# Shaping a minibinder against Prevotella PchR

The target is the regulatory protein PchR from Prevotella sp., and the sequence used here may be just one domain of it.

Target sequence: MELEKQDEKHLYDLNIQDIQTIYKIKEQILEHPEIPPIIKELAVCATMSPSKLKRLFKQIFGNPIFNYCQEFRMKEAARLLKEEKLSVSDVGYQLGFTNLSHFSRVFQEHIGMKPKQYSQS

Starting binder, a helical minibinder of 71 residues: MTLKELVAGMSAPEKKALFLENKEEMLEAVGGLPNAERLVETIESDDDPEDIEAFLDRFLADVAAELEKRQ

Folding the sequences together gives this model.
């Protein structure tokens, strides 16, 4: 009931051009997942305020920009470990981590097991 | 108590406060690592600590590791 009313309001607040712009921003972020995103730079690219950019991104993708980036990096790490069979250190470094213990913790939080264990499963 | 142990018990707002109070010293410790300054810009580009907690955690982990090397 409440969800249907919110969905109708969101449809009135979104236009097609903004949606297309937000999809382009997502593609830019995911092209180089090792590079930390900067909201002010993305907002300039989108011709939006930082507040509008963050709001629309969350509305469209259901997750804040930074959480979305971290989820993608962990999915890509999992892919690299299994499909490319890269070492844990190579994967961590390729995704921009310089602290491999931290990479391992973040991976375990998102994937449910340590990277080495995952690569061997 | 190490920095790693200290931050493990912190909330996102507490981590952001620690970062802001010590930014210059922390950057000095990690300045030789790739993307260290950009990571600081990422953290500063959003005023909501919960949004950038993942990047705060990554930065503070880098600082903690560099400080341990100096011992």

The site on the target takes in a proline-rich loop (I35, P36, P37, I38), helical residues including K54, F66, Q70, R73 and H102, and a second loop running from G96 to N99. The binder approaches it mainly with helices 3 and 4. All complexes here are computed models, so every binding outcome is a prediction rather than a measurement. Each variant is built on, and compared with, the best design so far, called the reference. Substitutions are always in the binder.

## Helix 3 and the proline-rich loop

R38->L is predicted to weaken binding. In the reference, this helix 3 arginine lies against target I35, P36 and I38, hydrogen bonds to the backbone of P36 and forms a salt bridge with target E41. Leucine offers hydrophobic surface but neither polar interaction, which may be why the variant has no reliable docking arrangement.

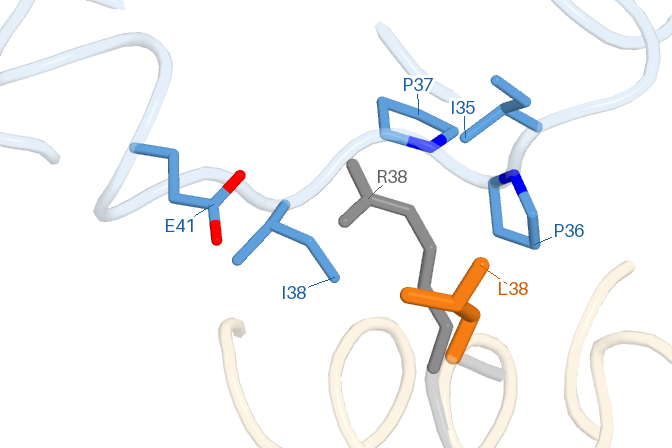
R38->L beside target I35, P36, I38 and E41, with the old side chain in gray, the new one in orange and target residues in blue. Each close-up shows one of several predicted models, with close polar atoms joined by dashes; the text goes by what most predictions agree on, which may be fewer bonds.

S45->G + F55->K gives a large predicted loss, and the binder cannot be placed with confidence. Binder S45 had hydrogen bonded to the backbone of target I39, while F55, on helix 4, covered target P36, P37 and F66. Lysine brings a charge to that nonpolar patch and glycine may loosen helix 3, so either could be responsible.

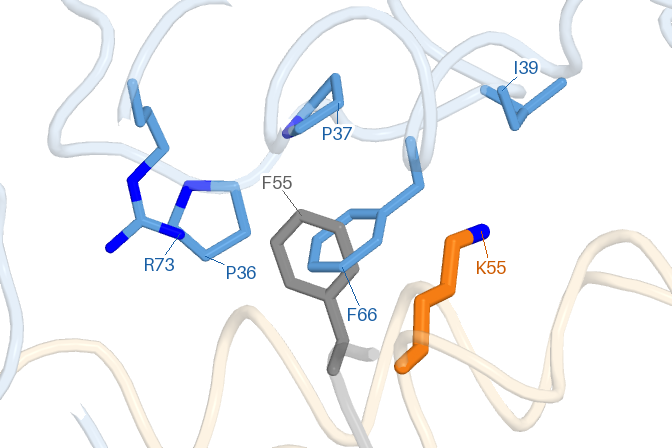
F55->K near target P36, P37, F66 and R73.

S45->T + I52->V scores level with the reference, which is retained. The threonine gives up the hydrogen bond to target I39 and only grazes target I38, while valine still rests on target F66 as isoleucine did. The serine's bond therefore looks dispensable, and position 52 seems to tolerate a smaller side chain.

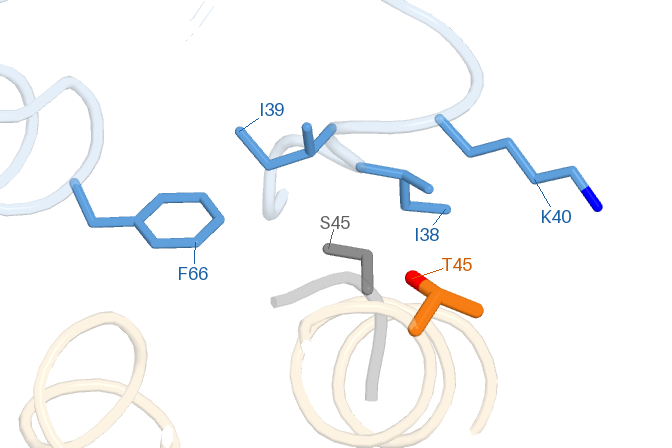
S45->T beside target I38, I39 and K40.

E41->G + T42->I is computed to be strongly unfavorable, leaving no trustworthy model of the complex. Binder E41 had leaned on target I38, though uncomfortably near the target's own E41. Binder T42 had fitted against target P36, P37 and F66 and hydrogen bonded to the P37 backbone. Losing that hydroxyl, or putting glycine in a helix, may outweigh any relief of repulsion.

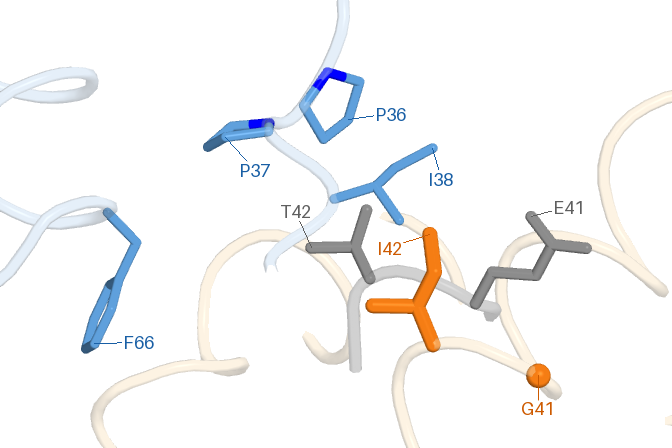
E41->G + T42->I against target P36, P37, I38 and F66.

R38->A + A65->I scores far below the reference, again without a dependable pose. Alanine removes the arginine's reach along the loop and its charge, while isoleucine adds bulk where binder A65 only brushed target N99. The two effects cannot be separated, but the result agrees with the loss seen for leucine at 38.

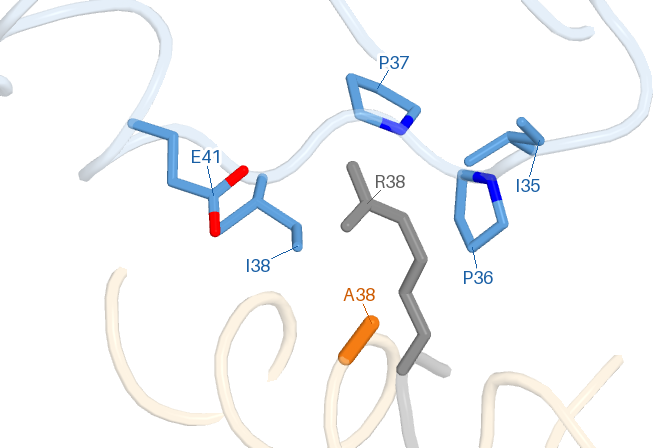
R38->A next to target I35, P36, I38 and E41.

## Helix 4 along F66 and H102

With A61->Q, the modelled interface deteriorates. Like alanine, glutamine contacts target H102 and hydrogen bonds through its backbone to target N99, so the longer side chain finds no new partner. Meanwhile binder R58 loses its contact with H102, which suggests that extra bulk at 61 crowds this corner.

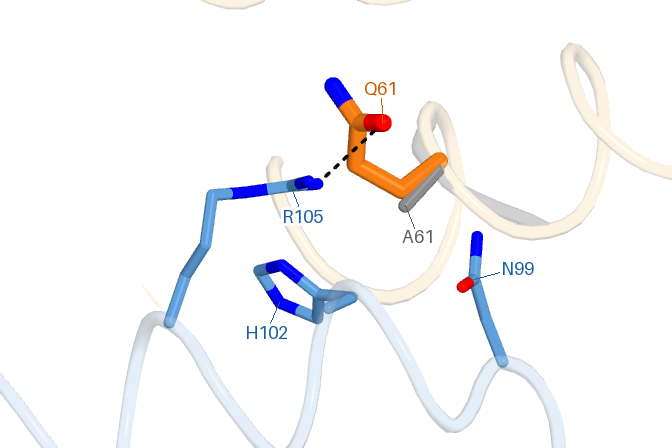
A61->Q near target N99, H102 and R105.

I52->T + F55->Y brings a predicted gain and becomes the reference. Threonine stays against target F66. Tyrosine preserves the ring's packing on target P36, P37 and F66, and also reaches target R73 with a hydrogen bond, although the salt bridge between binder D51 and target K54 drops out. A ring with a polar tip plausibly suits a nonpolar patch bordered by arginine, but neither substitution is tested alone.

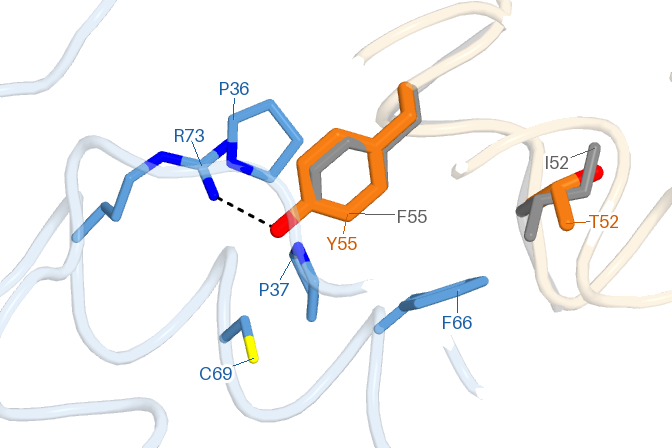
I52->T + F55->Y around target P36, P37, F66 and R73.

D62->N leaves predicted binding essentially unchanged and is set aside. Asparagine hydrogen bonds to target T98 just as aspartate does, so this helix 4 contact appears not to need a charge.

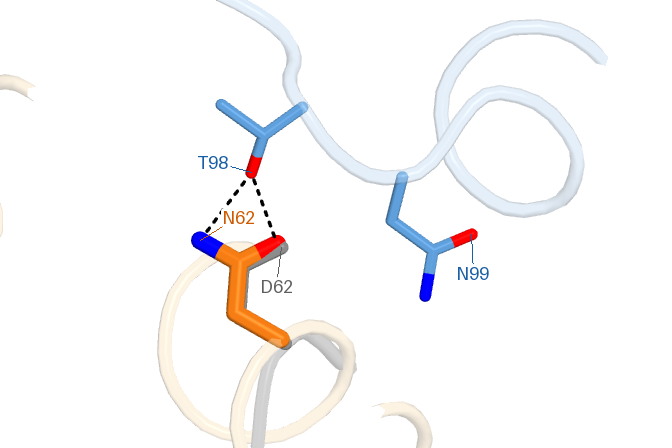
D62->N beside target T98 and N99.

Y55->Q + A61->M is predicted to weaken binding sharply, and no convincing pose emerges. Glutamine can hydrogen bond but lacks the flat ring that covered the target's prolines and F66. Methionine enlarges the position beside target N99 and H102, where glutamine was already unfavorable. Both may contribute.

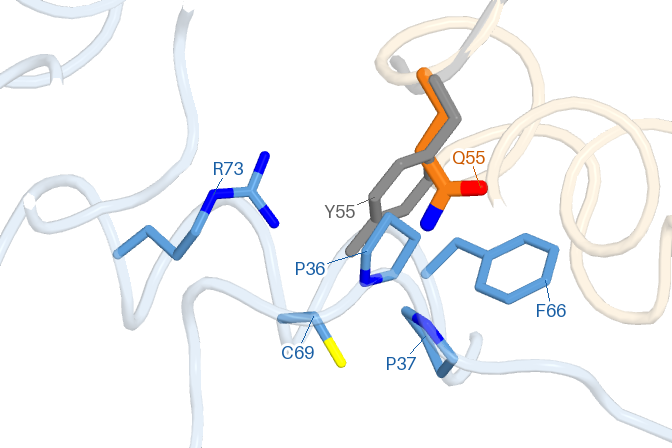
Y55->Q overlaid on the reference pose, with target P36, P37, F66 and R73.

## The connecting loops and the flanks of helix 4

N35->K + A54->T scores below the reference. In the loop before helix 3, the lysine trades asparagine's packing on target P36 for a hydrogen bond to the backbone of target E34. The threonine keeps alanine's contact with target Q70 and adds a hydrogen bond to target N67. Binder R38 slips off target I35, which might matter, but the new hydrogen bonds make the loss hard to explain from contacts.

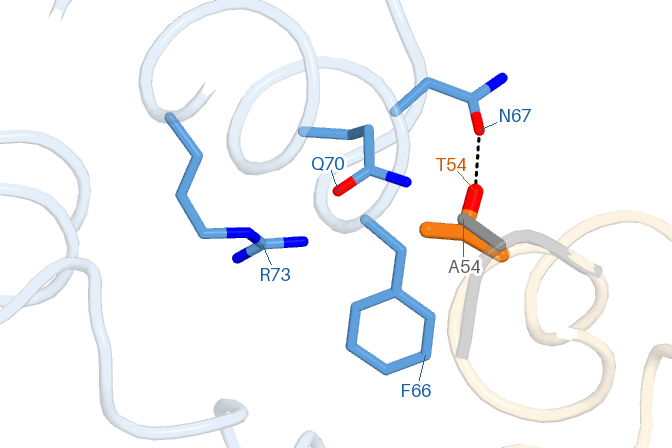
A54->T near target F66, N67 and Q70.

M26->L + D62->N is computed to be favorable, and both substitutions pass into the reference. N62 keeps the hydrogen bond to target T98, and position 26, in helix 2, makes no lasting target contact with either side chain. Since D62->N alone was neutral, the gain probably comes from leucine or from the pairing. The contacts do not show why, though better packing within the binder is one possibility.

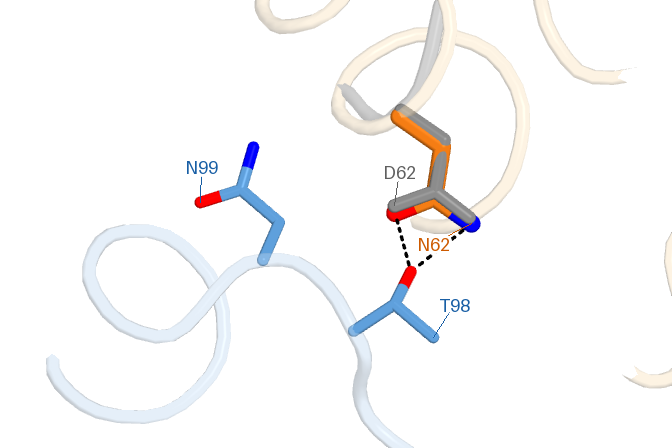
D62->N with target T98 and N99.

D46->F + A54->L produces a large predicted loss, with the binder's placement left uncertain. D46, in the loop between helices 3 and 4, had formed a salt bridge with target K54, which phenylalanine cannot do. Leucine may also be too large for the spot where binder A54 meets target Q70.

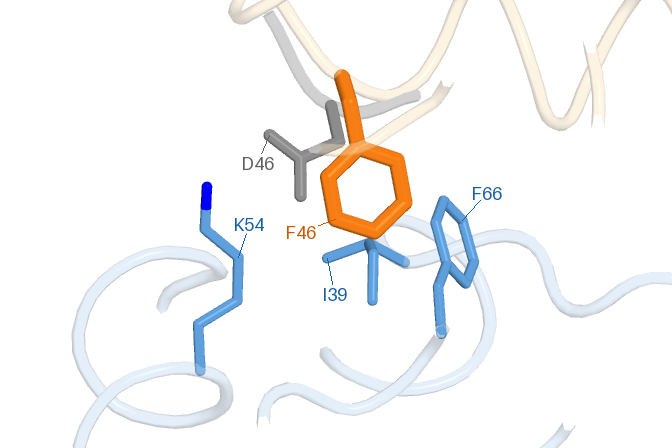
D46->F near target I39, K54 and F66.

## Around R73 and K54

R58->E is predicted to strengthen binding and becomes the reference. The arginine on helix 4 had lain against target F97 and H102 while holding its positive charge close to target R73. Glutamate keeps that packing and turns the likely repulsion into a salt bridge, the simplest explanation for the gain. Elsewhere, binder D51 engages target K54 and F66, and binder N35 shifts from target P36 to the backbone of target G96.

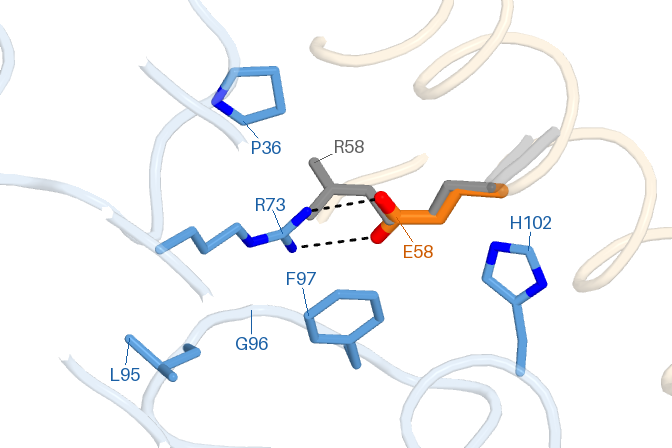
R58->E among target R73, G96, F97 and H102.

S45->T + D51->E makes no appreciable predicted difference and is not carried forward. Threonine again loses the bond to target I39. The longer acid at 51 gives up the salt bridge with target K54, instead packing on target I39, K54, P64 and I65 and hydrogen bonding to the backbones of I65 and F66. These gains and losses may simply cancel.

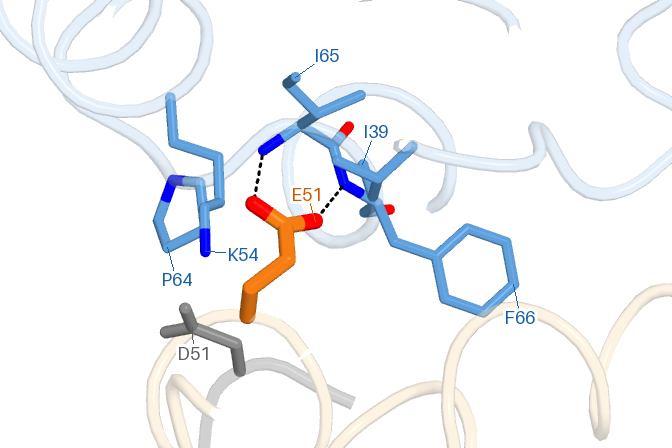
D51->E among target I39, K54, P64, I65 and F66.

E58->D + A65->Q scores about the same as the reference, which stays. Aspartate preserves the salt bridge with target R73 and hydrogen bonds to target H102, but no longer reaches target F97. Glutamine packs on target N99, which alanine hardly touched, and bonds to the backbone of target T98. Against this, binder D51 loses target K54 and F66.

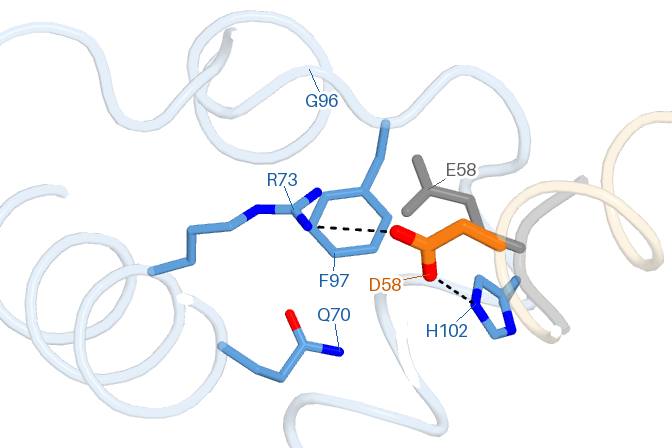
E58->D near target R73, F97 and H102.

With P34->M + E58->D, the modelled interface deteriorates markedly. Aspartate makes the same contacts as in the previous variant, and methionine keeps proline's contact with target T98 while adding G96. The contacts alone do not account for so large a drop. Proline may be needed to shape the binder's loop, although Q65 could also have masked a cost of aspartate before.

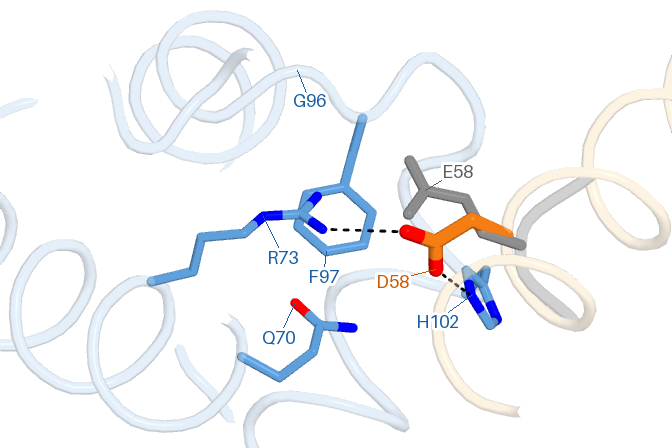
E58->D beside target R73, G96, F97 and H102.

Y55->R + A61->I scores far below the reference and yields no credible complex. Here the reference tyrosine lies on target P36, P37, F66 and Q70, without its earlier hydrogen bond to R73. Arginine replaces that ring with a positive charge, while isoleucine adds branched bulk beside target H102. Both echo earlier losses, and their shares cannot be told apart.

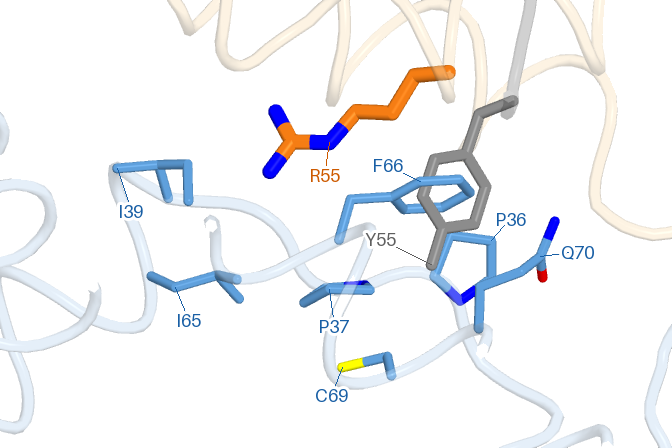
Y55->R against target P36, P37, F66 and Q70.

## What this surface asks of a binder

The best design carries M26->L + I52->T + F55->Y + R58->E + D62->N. It scores far above the starting binder, and its interface is modelled with confidence.

Final sequence: MTLKELVAGMSAPEKKALFLENKEELLEAVGGLPNAERLVETIESDDDPEDTEAYLDEFLANVAAELEKRQ

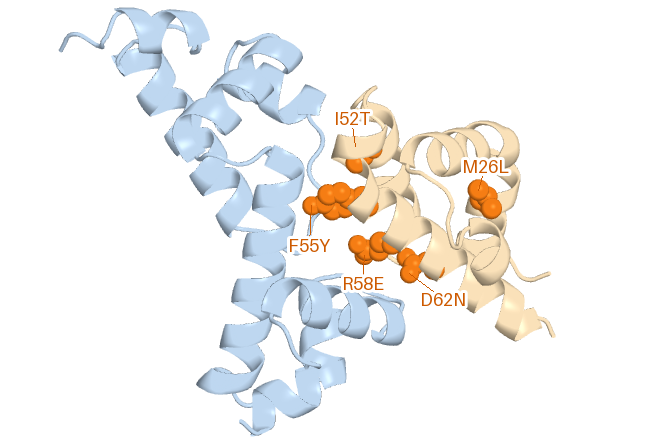
The final complex, with the target in pale blue, the binder in pale orange and side chains that differ from the start as orange spheres.

The predictions favor an aromatic ring at binder position 55, covering target P36, P37 and F66, with T42 and a modest side chain at 52 alongside. They favor arginine at 38, spanning the proline-rich loop to target E41, and an acid at 58 facing target R73. These two charged positions have the clearest support, since each was tested alone. Binder D46 and D51 complement target K54, and either aspartate or asparagine at 62 serves target T98. Leucine at 26 appears helpful away from the interface.

The predictions argue against a positive charge at 58, a nonpolar residue at 38 and anything larger than alanine at 61. With less certainty, because these changes came in pairs, they also disfavor removing the ring at 55, enlarging A54, replacing P34, T42 or D46, and putting glycine into helix 3.